Client: The target is the bacterial regulatory protein RecX: MAKRAVTADEARVRLETLCARSEQCRSEVRRKLVTWGISAAEREAIVERLIERRFVDDERYARAYVRDKFIFSRWGRRKIALGLASKRIPRDVADEALRDEIDEEDYLVALRSLLRAKARGMERPVGRDDRMRLFRFGVQRGFEPGLVGDALRTVDCDDDDDE

The starting minibinder is: MSDWERERKEMLIMLRELYLVKYRKAVKQYQEVYAEKMAGGASIPIDDRLDELRDQIAENYVKAQDLLKELEK

Structure prediction before any mutation:
């Protein structure tokens, strides 16, 4: 069986098209090139060209990833950071994106909202077992354990928006 | 003395133990799948499984370490 070899030029054009539709990072592009059977030397040349022509930019990717996961997936910073690490985004780039793209007050509001939504079916005041469930849930969603603990301290007190 | 501070500490300890159990289980599973691969079972599904397990190992370890860091404050 001849799996038609993808040429370096075909691979580059496919990647340019993909990048135009959605942000890609260097590691995602490299993985596709490996899958297409592109040699190591040609892969690096293609990646360098995509970066030079601004089709790929790990900083831009990281900022978009942070916004998407925080806003739409409702992830905390720890889970987002792990996702960026798995994509081989440099630690300093990921840290800057997290710092710049997530407002601290919005983050705490999002955490409180998430915990209150999870608590909706629980008896009030929230008992010890349910506080542990909420604690586990908040940490699992990627929120820092100290912040989850702080939010749980007043979970029953923070139901209302005061004027 | 603060009942909340004791409860908070207990929650941190219990949850860290949970993530450590998950971490050790994922490491054991990784070793088993890797041995299967080396016994001549290399395939795309096996490699995907190893990647998934590697991610689980990292995630559970980091969560356990974050909880430890909070306990040490």
């Amino acid at each position: 069986m001849a799996k038609r070899a993808v040429t370096a030029d075909e691979a580059r054009v496919r990647l340019e098209t993909l990048c135009a539709r959605s942000e890609q990072c260097r590691s995602e592009v490299r993985r596709k090139l490996v899958t297409w059977g592109i040699s190591a030397a040609e892969r690096e040349a293609i990646v360098e060209r995509l970066i030079e022509r601004r089709f790929v930019d790990d900083e831009r990717y990281a900022r978009a990833y942070v916004r998407d996961k925080f806003i739409f997936s409702r992830w905390g910073r720890r889970k987002i950071a792990l996702g960026l690490a798995s994509k081989r985004i440099p630690r300093d780039v990921a840290d800057e994106a997290l710092r710049d793209e997530i407002d601290e007050e919005d983050y705490l509001v999002a955490l409180r909202s998430l915990l209150r939504a999870k608590a909706r079916g629980m008896e009030r005041p929230v008992g010890r077992d349910d506080r542990m469930r909420l604690f586990r849930f908040g940490v699992q969603r990627g929120f820092e354990p100290g912040l989850v603990g702080d939010a749980l301290r007043t979970v029953d007190c923070d139901d209302d928006d005061d004027e | 003395m603060s009942d909340w501070e004791r409860e908070r500490k207990e929650m941190l300890i219990m949850l860290r133990e949970l993530y450590l159990v998950k971490y050790r289980k994922a490491v054991k599973q990784y070793q088993e799948v890797y041995a299967e691969k080396m016994a001549g079972g290399a395939s795309i599904p096996i490699d995907d499984r190893l990647d998934e397990l590697r991610d689980q190992i990292a995630e559970n370890y980091v969560k356990a370490q974050d909880l430890l860091k909070e306990l040490e404050k």

Consultant: All structures and binding outcomes here are computed predictions, with nothing measured experimentally.

Client: In binder helix 1, R8 only grazes the target's G146, and M14 its M132. How would you characterise the impact of R8F with M14E on the bound state?

Consultant: It is predicted to be greatly stabilised, making this the best design so far. F8 packs against target F135 and G149, and E14 against M132, while binder L18 loses target R136. Burying a ring and shedding positive charge near an arginine-rich surface may both help, but their effects are not separated.

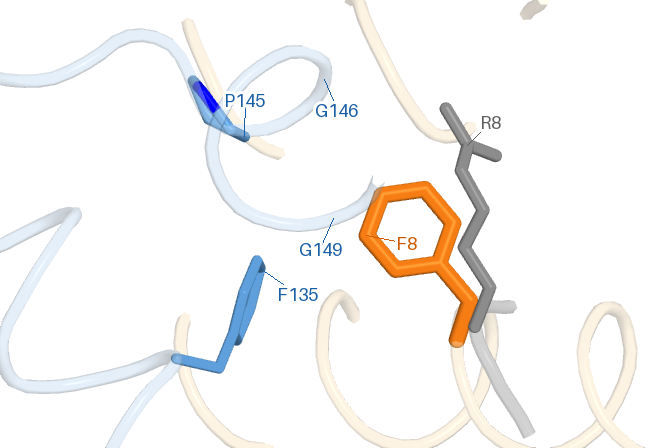
R8F beside target F135, P145, G146 and G149, with the old side chain gray, the new one orange and target residues blue. Here and below, any dashes link polar atoms that lie close in one sampled model; a bond that most other predictions lack is treated as absent in the text.

Client: Keeping both, does D48Q tend to improve or spoil binding? D48, in binder helix 2, just brushes target R31.

Consultant: It seems to do neither in the predictions, so D48 stays. Q48 has no steady target contact, suggesting a peripheral position.

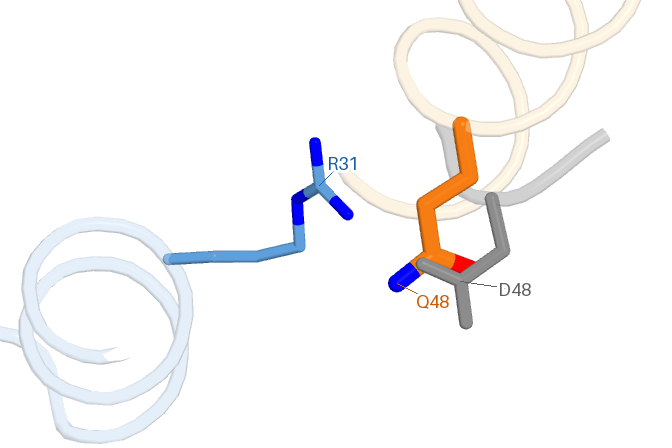
D48Q with target R31.

Client: L67 in helix 2 rests on target F135 and P145. True or false: compared with the best design so far, L67Q changes binding very little.

Consultant: False; predicted binding deteriorates. Q67 keeps P145 but loses F135, although binder L18 gains target R136 and binder K63 hydrogen-bonds to the backbone of target Q140. A polar amide probably suits this hydrophobic patch less well.

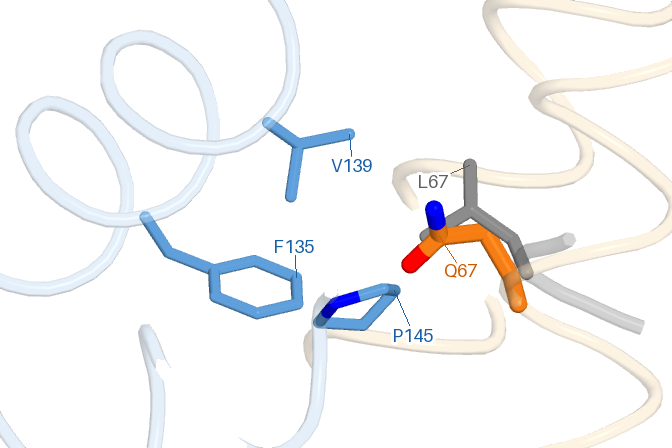
L67Q with target F135, V139 and P145.

Client: In helix 1, E14 lies against target M132, and L18 hardly reaches target R136. How do E14L and L18D together affect the bound state?

Consultant: The modelled bound state is destabilised. L14 still meets M132, D18 forms a salt bridge with R136, and binder D66 gains packing against target R78. Those contacts don't explain the decline, and either substitution could be responsible.

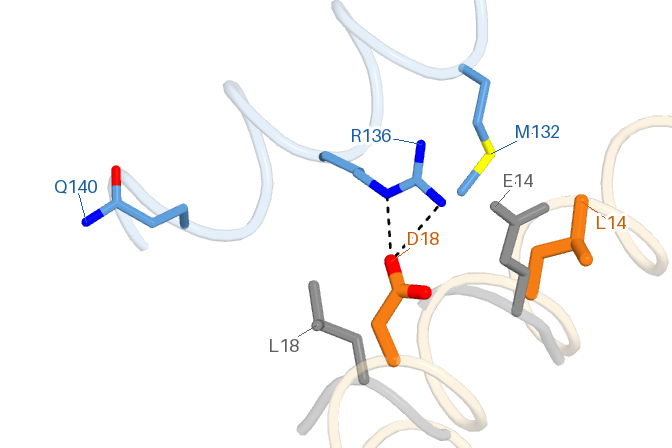
E14L and L18D with target M132, R136 and Q140.

Client: Also in helix 1, M11 touches target M132 and F135, and L12 touches F135. Does M11F with L12F tend to improve or spoil binding?

Consultant: It is expected to spoil it severely. The binder cannot be placed reliably, so there are no new contacts to describe. Two rigid rings may crowd the area around F135, though one alone might be at fault.

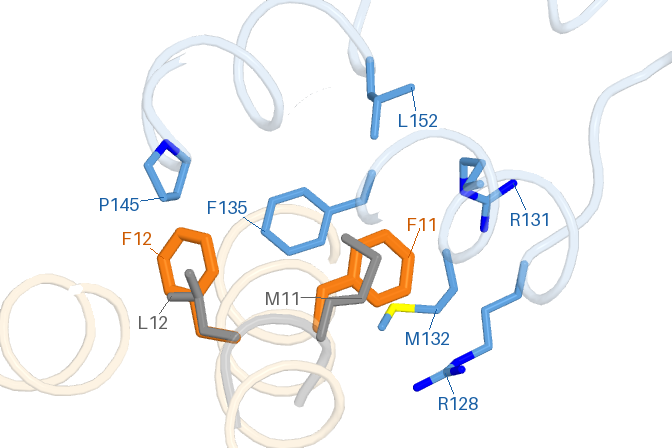
M11F and L12F with target R128, R131, M132, F135, P145 and L152.

Client: F8 sits on target F135 and G149, while L15, further along helix 1, nestles among target M132, F135, R136 and V139. True or false: F8I with L15I changes binding very little.

Consultant: False; computed binding deteriorates sharply, and no dependable bound arrangement emerges. Isoleucine branches close to the backbone, so it may fit either site poorly or weaken the helix.

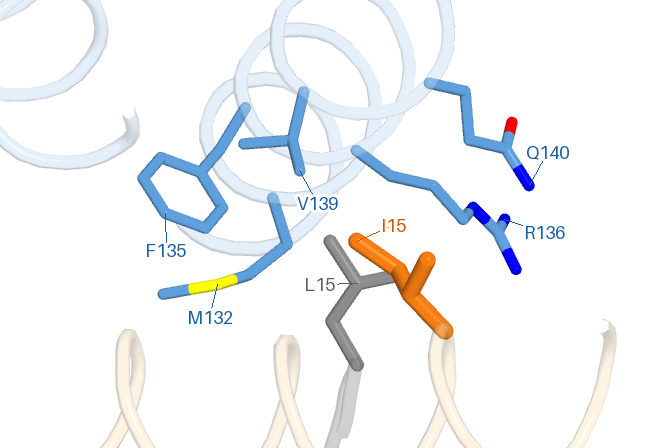
L15I with target M132, F135, R136, V139 and Q140.

Client: Returning to D48 and its glancing contact with target R31, what does D48T do to the bound state?

Consultant: It is essentially unaltered in the prediction, and D48 is retained. Like glutamine, threonine makes no lasting contact with the target, so there is probably little to gain or lose here.

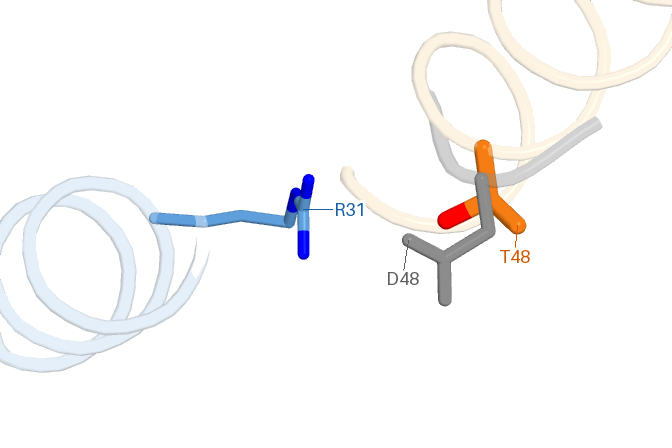
D48T with target R31.

Client: Does L15Y alone tend to improve or spoil binding, given that L15 is surrounded by target M132, F135, R136 and V139?

Consultant: It spoils predicted binding badly, leaving the binder's placement uncertain. The site likely fits leucine closely, without room for a ring and its hydroxyl.

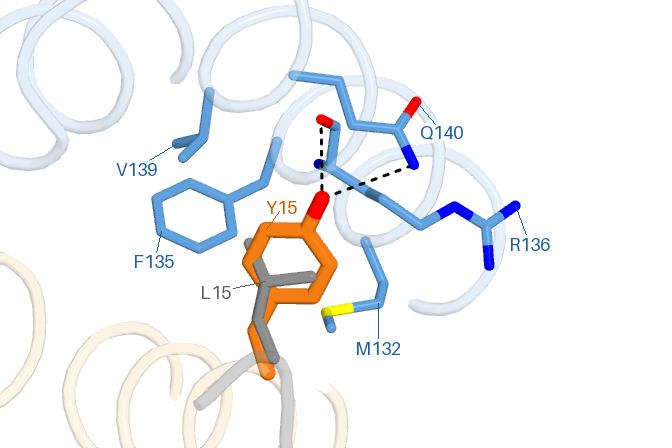
L15Y with target M132, F135, R136, V139 and Q140.

Client: E59 in helix 2 forms a salt bridge with target K79 and leans on target L82. True or false: E59Q changes binding very little.

Consultant: False; modelled binding deteriorates greatly. Q59 keeps L82, but the salt bridge goes, as does binder K63's packing against target Q140. The two side chains are similar in size, which points to the negative charge as what matters.

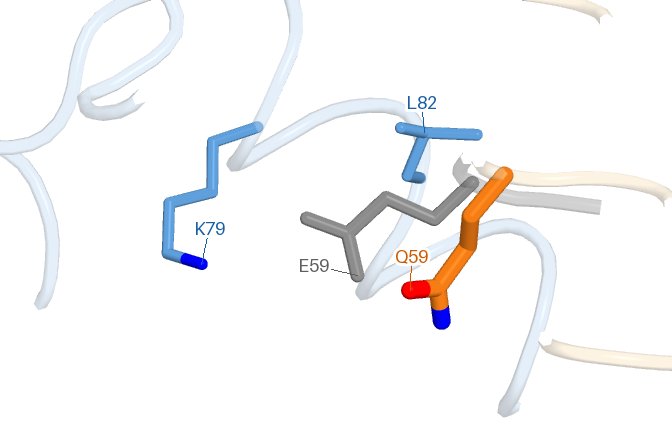
E59Q with target K79 and L82.

Client: How would you characterise the impact of F8Y, where F8 covers target F135 and G149?

Consultant: The bound state is predicted to be strongly destabilised. Y8 keeps both contacts and hydrogen-bonds to the backbone of target G146. However, binder D66, L67 and E70 lose their packing against target P145, F135 and G146, respectively. Accommodating the hydroxyl may displace helix 2.

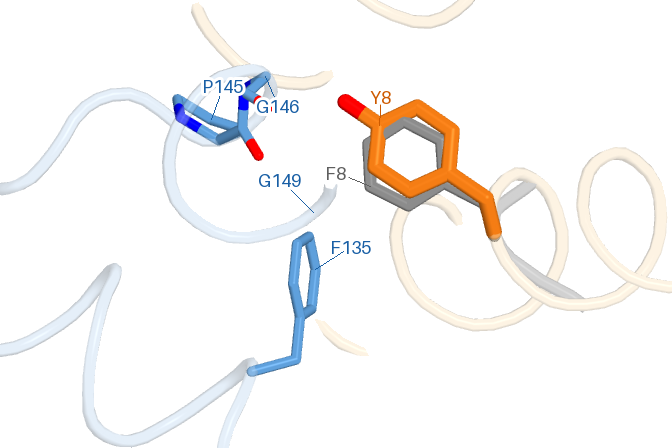
F8Y with target F135, P145, G146 and G149.

Client: E14 contacts target M132, and D48 skims target R31. Does E14T with D48M tend to improve or spoil binding?

Consultant: It tends to spoil it in the predictions. T14 stays against M132 and M48 finds no stable partner. Binder E59 also loses its salt bridge to target K79, and binder K63 its packing against target Q140. Since the other substitutions at 48 are neutral, E14T is the likelier cause, though it isn't isolated.

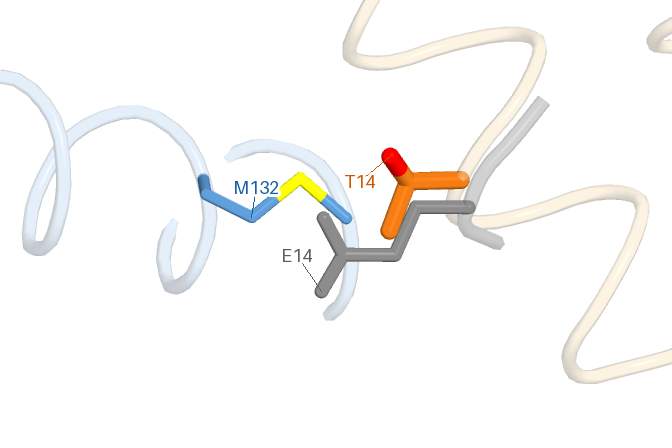
E14T with target M132.

Client: D66 in helix 2 makes a salt bridge with target R78 and touches target P145. True or false: D66R changes binding very little.

Consultant: False; expected binding deteriorates drastically, with no trustworthy model of the complex. Reversing the charge probably turns attraction to R78 into repulsion.

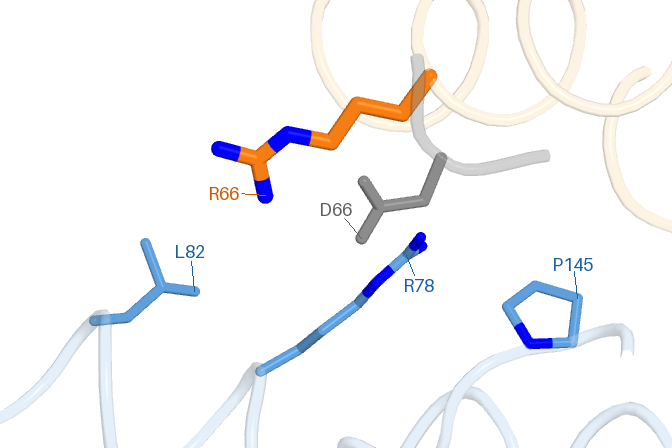
D66R with target R78, L82 and P145.

Client: L12 rests against target F135. What is the impact of L12K on the bound state?

Consultant: The computed bound state is stabilised, so L12K joins R8F and M14E in the best design so far. K12 still packs against F135, so the contacts don't explain the gain. Perhaps its carbon chain does the packing while its charged tip suits a partly exposed site.

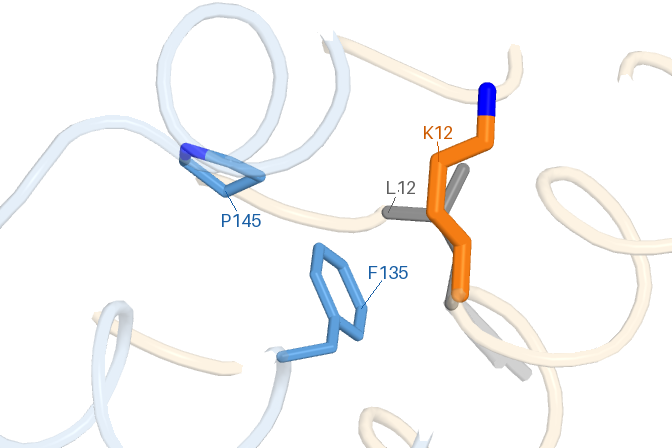
L12K with target F135 and P145.

Client: On that background, does F8W tend to improve or spoil binding? F8 lies against target F135 and G149.

Consultant: It is predicted to do neither, so F8 stays. W8 keeps those contacts and adds target P145 and G146, but binder W4 loses target G149 and L152. The gains and losses plausibly cancel.

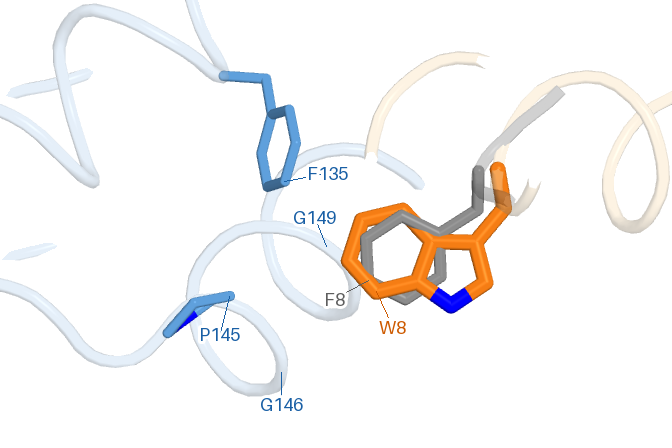
F8W with target F135, P145, G146 and G149.

Client: In helix 1, E7 packs against target R128 and forms a salt bridge with target R131, while E10 grazes R128. True or false: E7I with E10D changes binding very little.

Consultant: False; predicted binding deteriorates. I7 scarcely reaches R128, and D10 has no consistent contact. Losing the salt bridge is a likely cause, although the shorter acid at 10 could contribute.

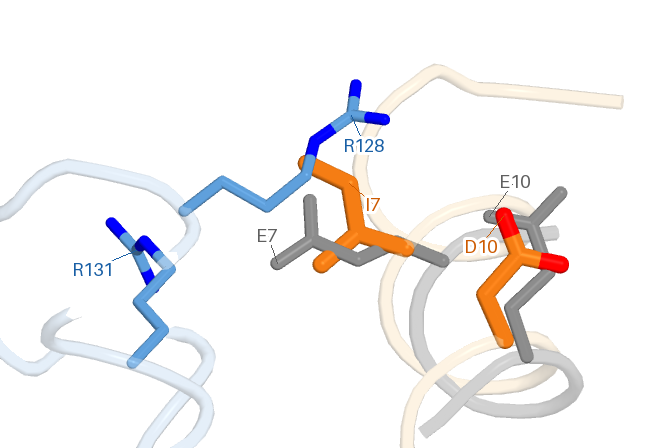
E7I and E10D with target R128 and R131.

Client: M11 now sits among target R131, M132 and F135, and E70 in helix 2 meets target P145 and G146. How does M11L with E70M affect the bound state?

Consultant: It is heavily destabilised in the prediction, with no reliable placement of the binder. Both designs that replace M11 fare very poorly, hinting that its flexible, unbranched chain matters, but each carries a second substitution.

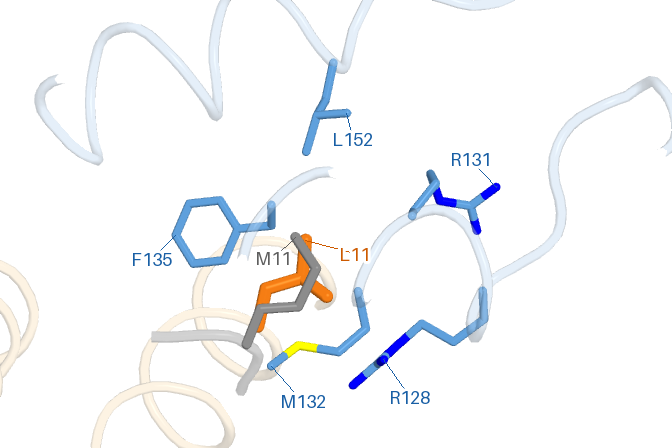
M11L with target R128, R131, M132, F135 and L152.

Client: K63 in helix 2 lies against target Q140 and hydrogen-bonds to its backbone. Does K63F tend to improve or spoil binding?

Consultant: It tends to improve modelled binding, giving a new best design so far. F63 gives up the hydrogen bond but packs against target R78, L82, Q140 and G142, and binder D66 gains packing against R78. The ring probably fills a hollow while removing a positive charge near that arginine.

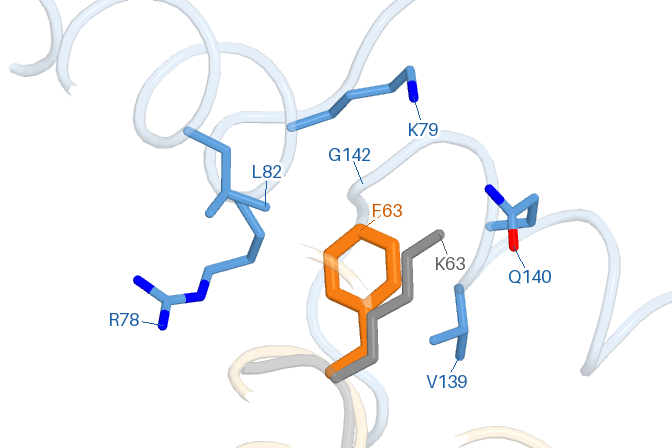
K63F with target R78, K79, L82, V139, Q140 and G142.

Client: F63 has those contacts, and W4 in helix 1 covers target G149, L152 and R153. True or false: W4D with F63L changes binding very little.

Consultant: False; computed binding deteriorates steeply. D4 only brushes R153, and L63 hardly reaches target V139. Binder F8 trades target F135 for L152 and R153, while binder L18 and K22 lose contact with target R136. Removing two aromatic anchors probably lets the binder shift, though their shares are unclear.

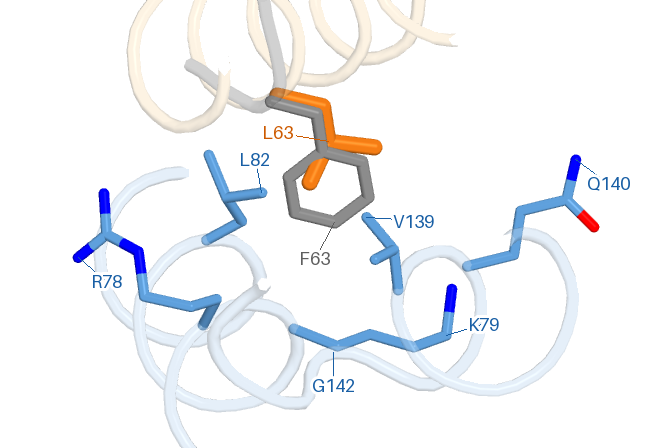
F63L with target R78, K79, L82, V139, Q140 and G142.

Client: E17 in helix 1 has no steady target contact, while F63 sits among target R78, L82, Q140 and G142. How would you characterise the impact of E17K with F63Y?

Consultant: The predicted bound state is about the same, so neither is kept. K17 also lacks a steady partner, and Y63 keeps L82, Q140 and G142 while exchanging R78 for target V139. This site seems to accept either ring.

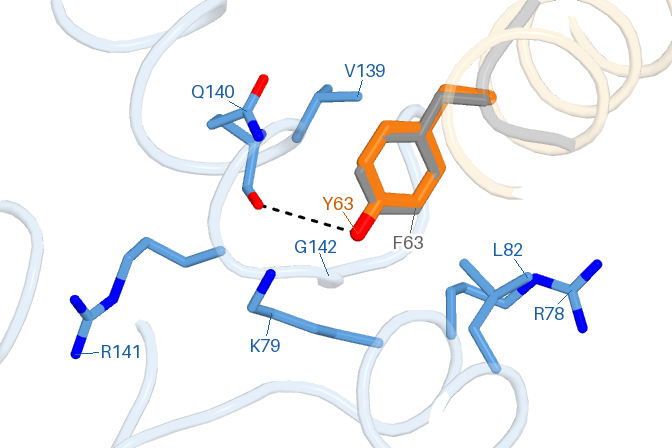
F63Y with target R78, K79, L82, V139, Q140, R141 and G142.

Client: Which design ranks highest overall?

Consultant: The one carrying R8F, M14E, L12K and K63F. It is predicted to bind far better than the start, with a confidently modelled interface: MSDWEREFKEMKIELRELYLVKYRKAVKQYQEVYAEKMAGGASIPIDDRLDELRDQIAENYVFAQDLLKELEK

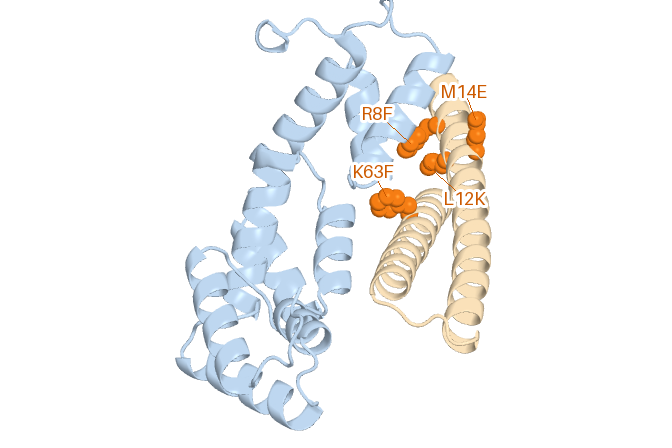
The whole final complex, with the target pale blue, the binder pale orange and side chains that differ from the start as orange spheres.

Client: What does this target want from a binder?

Consultant: The predictions favor a closely fitted hydrophobic core with acidic residues around it. Binder F8, M11, L15 and L67 gather around target F135, with binder W4 extending the packing towards target L152 and R153. On the binder, they favor phenylalanine or tryptophan at 8, leucine at 15 and 67, lysine over leucine at 12, and phenylalanine, or apparently tyrosine, at 63. Binder E7, E59 and D66 pair with target R131, K79 and R78, respectively, while binder position 48 seems tolerant.

They disfavor tyrosine at 8 or 15, glutamine at 67, neutralising E59 and reversing D66. Keeping binder W4, E7, M11 and E14 also looks prudent, though that evidence comes from paired substitutions. An added hydrogen bond or salt bridge does not by itself ensure better predicted binding.